User: The target is prefoldin subunit alpha from a Candidatus Woesearchaeota archaeon.

Target sequence: MAKKEEDTKKAQELQQKYMQLQMFNQQLQQLQKQLETIQNQSAEIQTILLALDDIAKTEIGKEMLVPLSSGIFVRAEIKDNKKLKVNVGSNTIVEKNVQETKALLDRQILELNKLNEDLTSQYSKITAEAEKVQAEVQKMSA

Starting minibinder: SSSYSVDISGLSPTAQRLFARRRRRLRERGLSEEEVEDRLLAMRLVLRYFSDEEAVDFIRRYIDRL

Folding the sequences together gives this model.
Amino acid sequence: MAKKEEDTKKAQELQQKYMQLQMFNQQLQQLQKQLETIQNQSAEIQTILLALDDIAKTEIGKEMLVPLSSGIFVRAEIKDNKKLKVNVGSNTIVEKNVQETKALLDRQILELNKLNEDLTSQYSKITAEAEKVQAEVQKMSA
Amino acid sequence: SSSYSVDISGLSPTAQRLFARRRRRLRERGLSEEEVEDRLLAMRLVLRYFSDEEAVDFIRRYIDRL
Repeated sequence: MAKKEEDTKKAQELQQKYMQLQMFNQQLQQLQKQLETIQNQSAEIQTILLALDDIAKTEIGKEMLVPLSSGIFVRAEIKDNKKLKVNVGSNTIVEKNVQETKALLDRQILELNKLNEDLTSQYSKITAEAEKVQAEVQKMSA
Repeated sequence: SSSYSVDISGLSPTAQRLFARRRRRLRERGLSEEEVEDRLLAMRLVLRYFSDEEAVDFIRRYIDRL
């Protein structure tokens, strides 16, 4: 075999492996962003679940601060600690009691946990594949 | 007490079809209409934090595993 032809095939193979590594890196970055979204949503829901327990025990008329945006609040009073208003999308509001609301949030957590498990598995598989390709590139470059 | 249907009109046509399929599969399991809509609501609430492409992918993965 001519040395020039072998060097050309090696260069083409290396270019394909670098493109593959770039694709894996983009996939891993997207997965990381998705995992962060899931983890942040899960943490928010856990905070809400604790707040629901507190609301169920709170006296009617107790003063609270309701946020308008970051750092700005309005004073308000609790009028009902048994029936909650839940937005189900497109400004459609349904009424649920505290226990029904907790059940909904628990279902949300179950969905998030399933997603987290699936995305974590994908991340591990892509990472392992990227490590194999990286090792091949290092071997070819030595 | 009061029955409702989860509003999916803001989702893409693809996501709406996948939600309808999920609703049908839950009914086939014998869940009450309230239980079906509560499960769809939980899924709809999770999806509001994702792009349409991500939401479609998420629904497909969940449906295919059931």

Model: All structures here are computed, and every verdict on binding comes from a prediction rather than a measurement.

User: The starting design is the first template. In its second helix, Glu34 sits near the like-charged target Glu100, and Leu41 rests against target Val88 and Leu104. What happens with Glu34Ser and Leu41Lys?

Model: The variant is predicted to bind far more weakly, and it has no reliable placement on the target. Burying lysine's charge against greasy side chains is a plausible cause, though the two replacements are not separated.

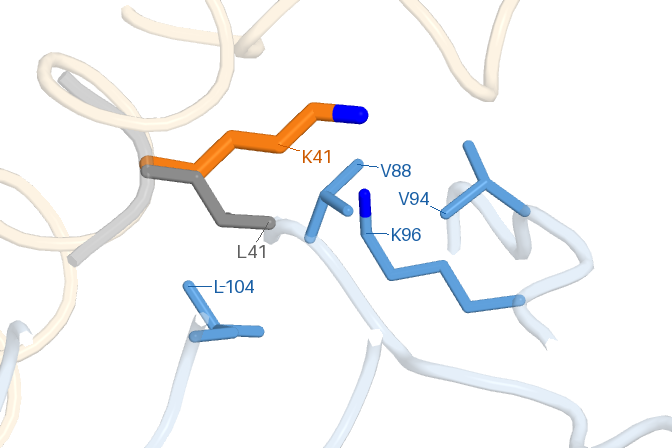
Leu41Lys, overlaid on the template's pose near target Val88, Val94, Lys96 and Leu104, with the old side chain gray, the new one orange and target residues blue. Only one of the repeated predictions is pictured each time, with dashes for its possible hydrogen bonds; a bond that most other predictions lack is treated as absent in the text.

User: What about Leu41Ile alone, at that same patch?

Model: This is predicted to improve binding and becomes the template. Isoleucine still touches target Val88 and Leu104, while the binder's loop residue Asp7 gains a backbone hydrogen bond with target Val88. Some contacts elsewhere disappear, but the different branching may let the loop settle better against the target's strand.

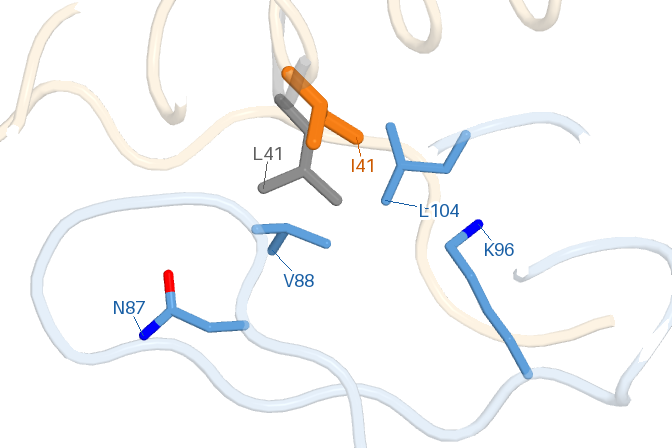
Leu41Ile beside target Asn87, Val88, Lys96 and Leu104.

User: In the binder's second helix, Ala42 lies against target Arg107 and Gln108, Arg44 hydrogen-bonds to target Ser90, and Tyr49 leans on target Gln41. How do Ala42Asp, Arg44Ile and Tyr49Asn fare?

Model: They underperform badly in silico. Asp42 forms a salt bridge with target Arg107 and Asn49 hydrogen-bonds to target Gln41, but Ile44 makes no lasting contact, and binder Asp7 loses its backbone bond to target Val88. The new polar pairs apparently cannot offset a loosened loop.

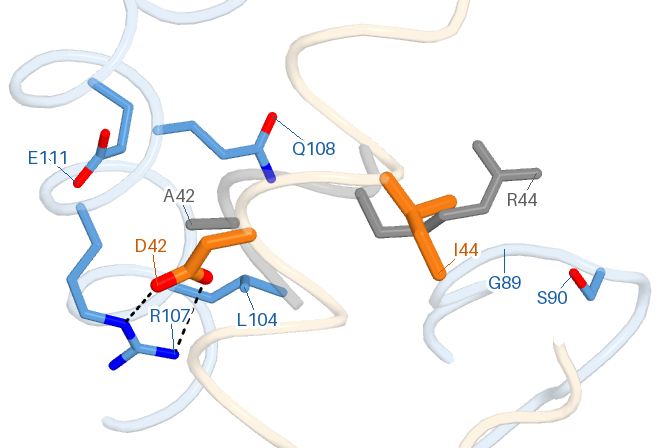
Ala42Asp and Arg44Ile, with target Gly89, Ser90, Leu104, Arg107, Gln108 and Glu111.

User: Binder Asp7 hydrogen-bonds to target Val88, Ser90 and Thr92, and Glu54, in the third helix, to target Gln34. What do Asp7Thr and Glu54Phe do?

Model: The pair is predicted to impair binding severely, leaving no trustworthy docked structure. Both replacements remove a carboxylate from a polar contact site, so either could be responsible.

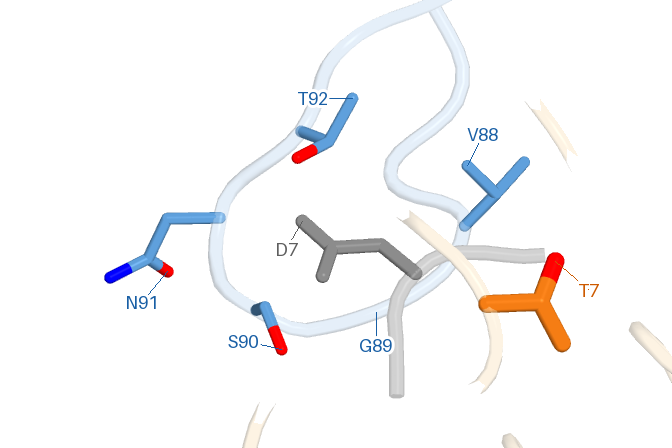
Asp7Thr near target Val88, Gly89, Ser90, Asn91 and Thr92.

User: Arg39, in the binder's second helix, touches target Arg107 and lies near target Lys114, all positively charged. And Arg39Ile?

Model: Predicted binding diminishes sharply, and the binder's position becomes uncertain. Removing a repulsion might be expected to help, so the contacts do not explain this. A stiff side chain branched close to the backbone may suit this spot poorly.

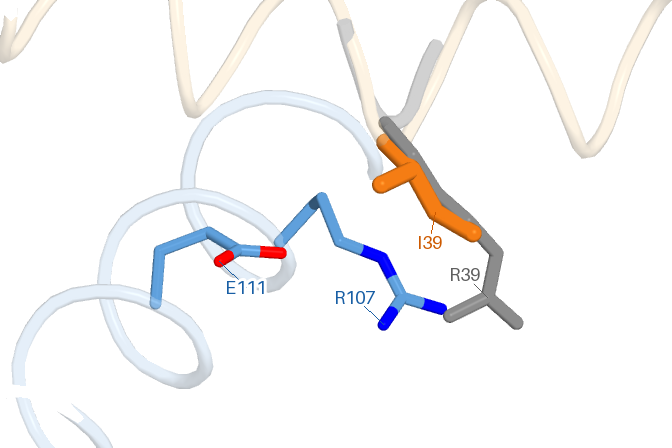
Arg39Ile, overlaid on the template's pose near target Arg107 and Glu111.

User: Further along that helix, Leu45 touches target Asn87, Leu104 and Gln108, and Val46 touches target Gln108 and Leu112. What comes of Leu45Trp with Val46Ile?

Model: The variant is predicted to bind more tightly and is the new template. Trp45 spans target Val86, Leu104, Leu105 and Gln108 and hydrogen-bonds to the backbone of target Asn87. Ile46 extends its reach to target Glu111 and Leu115. Together, the larger side chains seem to fill the hydrophobic surface between the target's strand and helix more fully.

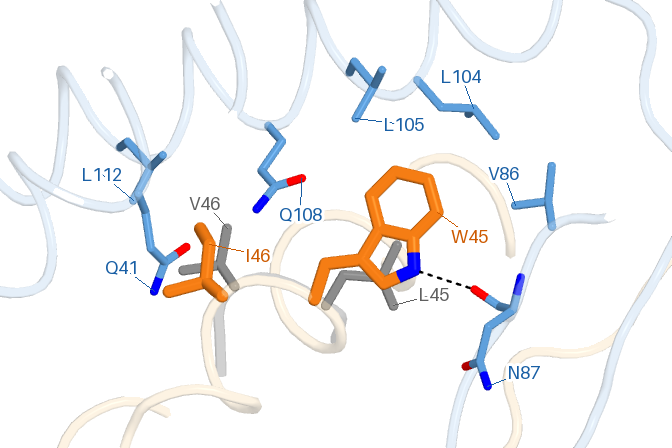
Leu45Trp and Val46Ile among target Gln41, Val86, Asn87, Leu104, Leu105, Gln108 and Leu112.

User: Binder Gly10, in the loop, hydrogen-bonds through its backbone to target Ser90. How does Gly10Leu do?

Model: It falls far below the template in silico, with no dependable binding arrangement. Glycine allows backbone angles that other residues resist, and the loop may need them here.

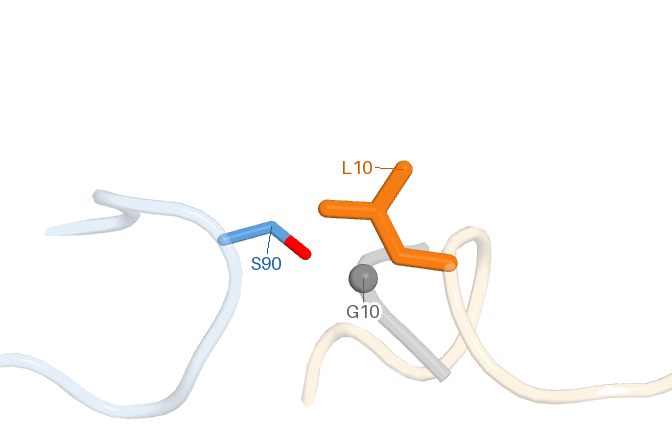
Gly10Leu next to target Ser90.

User: Besides that glycine, binder Tyr4 lies against target Val88, Val94 and Lys96, and binder Arg44 contacts target Gly89 and Ser90. What about Tyr4Trp, Gly10Pro and Arg44Leu?

Model: These are predicted to impair binding heavily, and the complex cannot be modelled with confidence. Proline would stiffen the loop, which fits a need for glycine, but the bulkier Trp4 or the nonpolar Leu44 could also contribute.

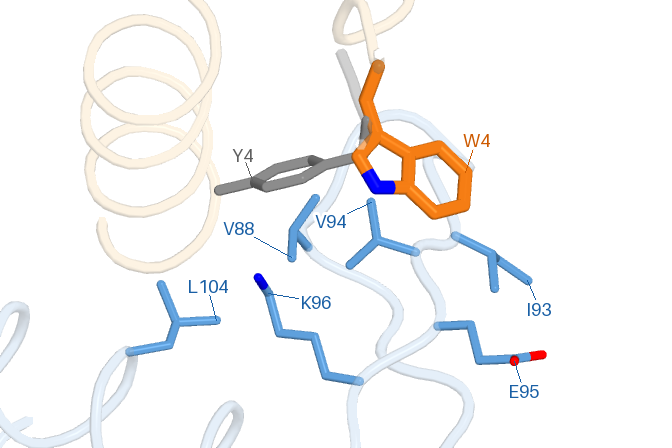
Tyr4Trp near target Val88, Ile93, Val94, Glu95, Lys96 and Leu104.

User: Binder Arg44 sits at target Gly89 and Ser90, Tyr49 at target Gln41 and Glu44, and the third helix's Tyr62 at target Lys114 and Leu115. What follows from Arg44Tyr, Tyr49Pro and Tyr62Leu?

Model: Predicted binding is about unchanged, and the template stays. Tyr44 still touches target Gly89 and hydrogen-bonds to the backbone of target Ser90, so it may stand in for arginine. Pro49 shifts to target Thr37, and Leu62 to target Glu111. Gains and losses could be cancelling.

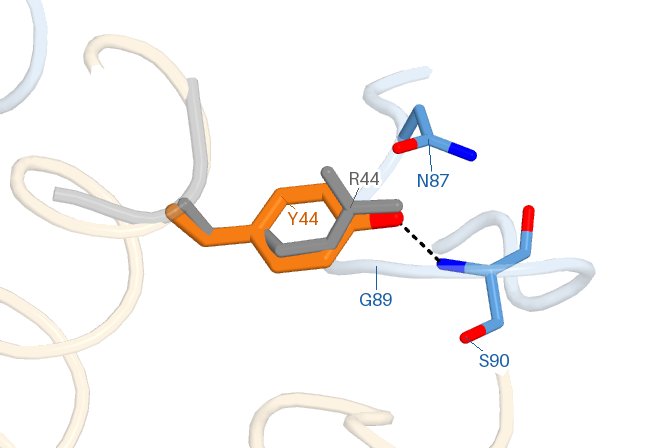
Arg44Tyr with target Asn87, Gly89 and Ser90.

User: Binder Arg39 is still close to target Arg107. What does Arg39Met do?

Model: It performs on a par with the template in silico and is not carried forward. Methionine only grazes target Arg107. The positive charge appears dispensable, and the contrast with isoleucine suggests a preference for a long, flexible side chain, although the template has changed in between.

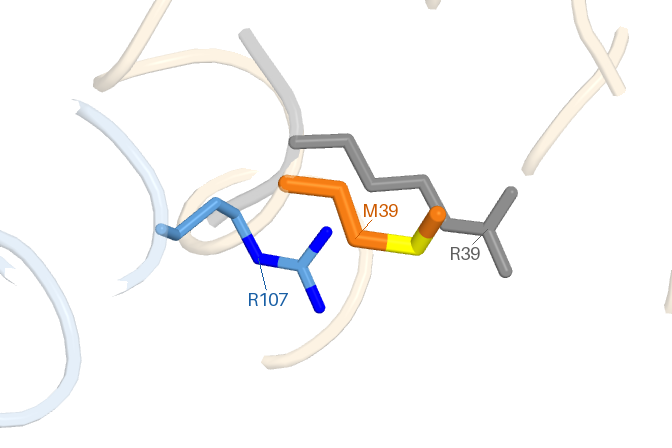
Arg39Met beside target Arg107.

User: Binder Asp7 pairs its backbone with target Val88, touches target Gly89 and Ser90, and hydrogen-bonds to target Thr92. What about Asp7Ala alone?

Model: A large drop in binding is predicted, and no convincing pose emerges. Alanine can still make backbone bonds, so the aspartate side chain probably helps hold the loop against the target's turn. That also fits the variant carrying threonine here.

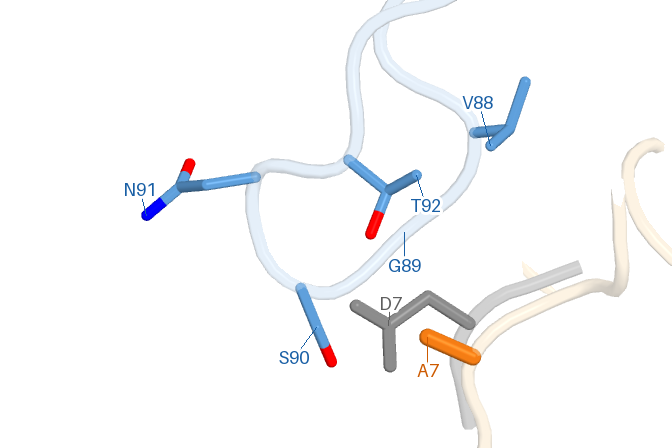
Asp7Ala near target Val88, Gly89, Ser90, Asn91 and Thr92.

User: Binder Tyr62 rests on target Lys114 and Leu115. How does Tyr62Arg compare?

Model: It outperforms the template in silico and takes its place. Arg62 keeps contact with target Lys114 and forms a salt bridge with target Glu111, as does binder Arg22. Matching that acidic residue with positive charge is the likely benefit.

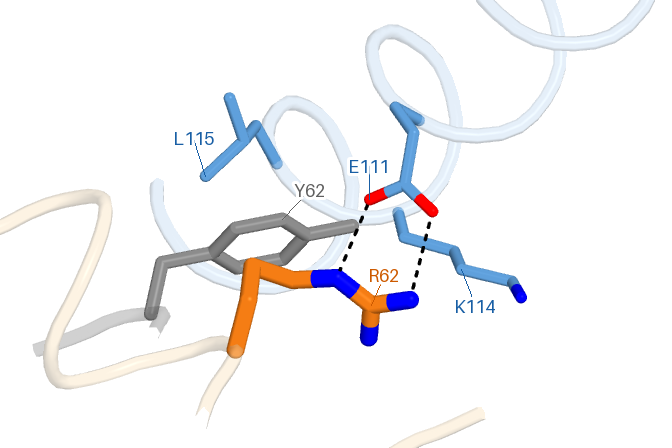
Tyr62Arg with target Glu111, Lys114 and Leu115.

User: Near the binder's N-terminus, Ser2 brushes target Glu95 and Glu100. In the third helix, Glu54 hydrogen-bonds to target Gln34, and Phe58 touches target Gln34, Leu115 and Leu119. What of Ser2Pro, Glu54Gln and Phe58Leu?

Model: The combination is predicted to boost binding and becomes the template. Pro2 has no persistent contact, Gln54 hardly reaches target Gln34, and Leu58 keeps only target Leu115, which binder Arg61 now also touches. The smaller leucine may let the helix seat better, but the contacts give no clear explanation, and no single replacement can be credited.

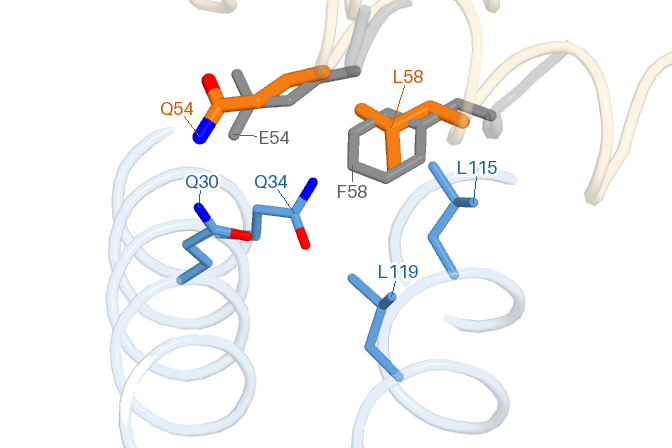
Phe58Leu and Glu54Gln, with target Gln30, Gln34, Leu115 and Leu119.

User: Binder Gln54 and Asp57 both skim target Gln34, while Arg62 pairs with target Glu111. What happens with Gln54Met, Asp57Ser and Arg62Glu?

Model: This variant is predicted to bind much more weakly. Met54 settles against target Gln34 and Ser57 makes no stable contact, while Glu62 puts a negative charge next to target Glu111. Trading a salt bridge for repulsion is the likeliest cause, though it is not isolated.

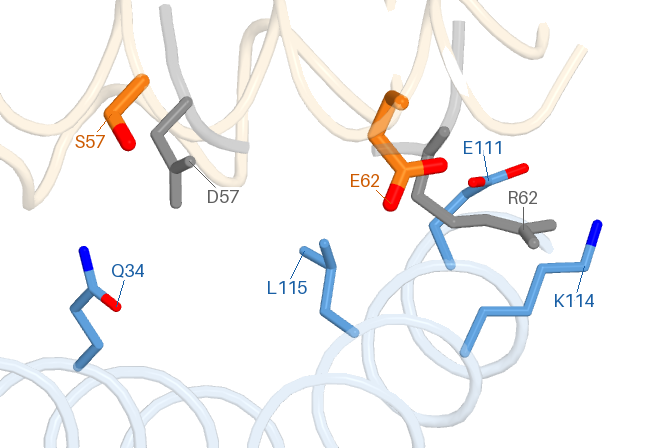
Arg62Glu and Asp57Ser near target Gln34, Glu111, Lys114 and Leu115.

User: Asp38, in the binder's second helix, touches target Leu104 and makes a backbone hydrogen bond to target Arg107. And Asp38Phe?

Model: It is predicted to diminish binding greatly, with no well-defined docking. Despite the nearby leucine, a large ring may fit poorly at a site bordered by charged target residues.

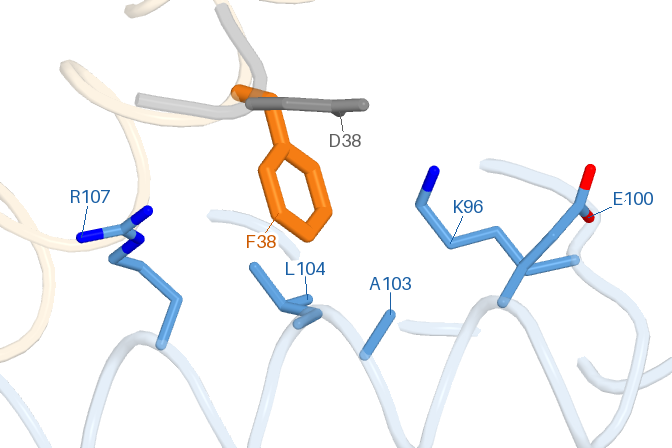
Asp38Phe among target Lys96, Glu100, Ala103, Leu104 and Arg107.

User: Along with Asp38, the binder has Ile41 against target Val88 and Leu104, and Tyr49 against target Gln41. How do Asp38Glu, Ile41Leu and Tyr49Pro fare?

Model: They underperform the template in silico. Glu38 keeps target Leu104 but loses the bond to target Arg107, Leu41 touches the same partners as isoleucine, and Pro49 moves to target Thr37. Binder Ile46 and Arg61 both lose target Leu115. Undoing the earlier Leu41Ile plausibly accounts for part of the decline.

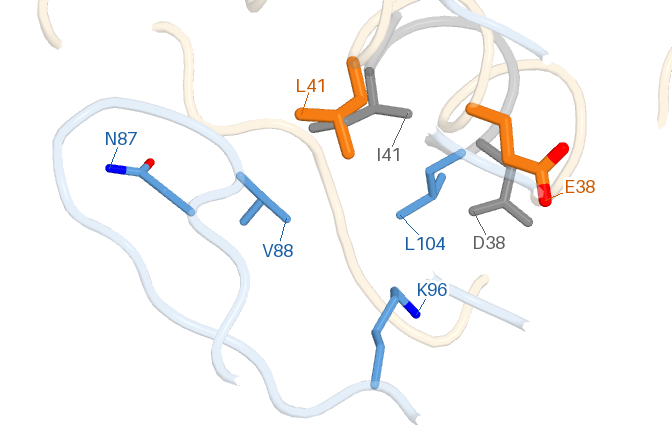
Asp38Glu and Ile41Leu, with target Asn87, Val88, Lys96 and Leu104.

User: Binder Arg48 just reaches target Asn87, and Ile41 and Tyr49 sit as before. What about Ile41Trp, Arg48Leu and Tyr49Phe?

Model: Together they are predicted to impair binding by a wide margin. Leu48 has no regular partner, and Phe49 stays on target Gln41. Trp41 reaches target Val86, Leu105 and the Asn87 backbone, all partners of binder Trp45 in the template, and Trp45 loses target Val86. The tryptophans may be competing for one space.

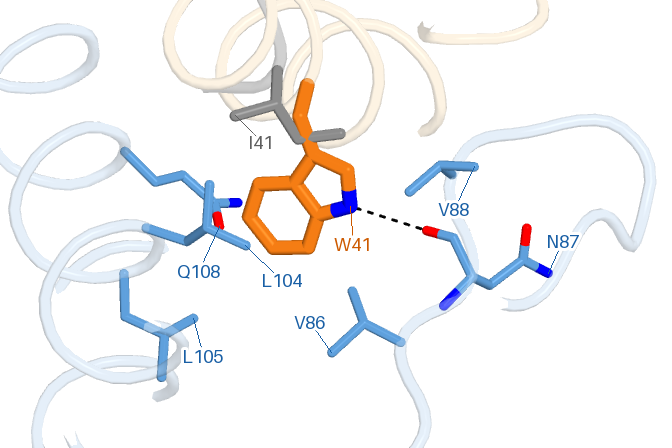
Ile41Trp among target Val86, Asn87, Val88, Leu104, Leu105 and Gln108.

User: Which design comes out best, and what does this target want?

Model: The best carries Ser2Pro, Leu41Ile, Leu45Trp, Val46Ile, Glu54Gln, Phe58Leu and Tyr62Arg. It is predicted to bind far more tightly than the start, with a confidently modelled interface.

Its sequence: SPSYSVDISGLSPTAQRLFARRRRRLRERGLSEEEVEDRLIAMRWILRYFSDEQAVDLIRRRIDRL

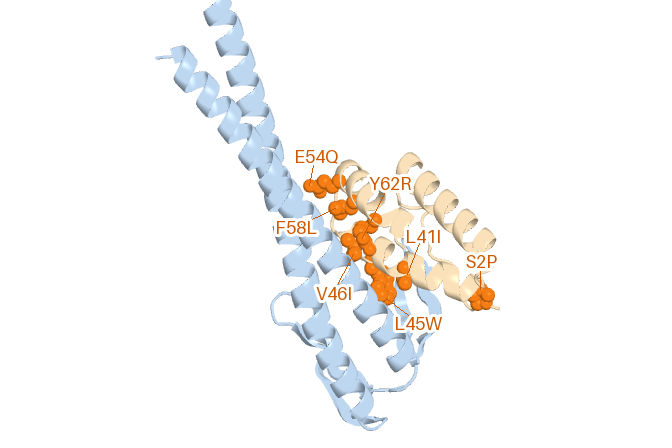
The whole final complex, with the target pale blue, the binder pale orange and side chains that differ from the start as orange spheres.

The predictions favor a closely fitted hydrophobic center on the binder's second helix: isoleucine at 41 against target Val88 and Leu104, tryptophan at 45 over target Val86, Leu104 and Leu105, and isoleucine at 46 reaching target Leu112 and Leu115. The last two are supported only as a pair.

On one side, they favor keeping the binder's Asp7 and Gly10 against the target's turn around Ser90, and possibly a hydrogen-bonding side chain at binder position 44. On the other, they favor arginine at 62 facing target Glu111, with binder Leu58 on target Leu115 and binder Arg61 paired with target Asp118.

The predictions disfavor alanine at binder position 7, leucine at 10, phenylalanine at 38 and isoleucine at 39. On the weaker evidence of combined replacements, they also argue against lysine or tryptophan at 41 and an acidic side chain at 62.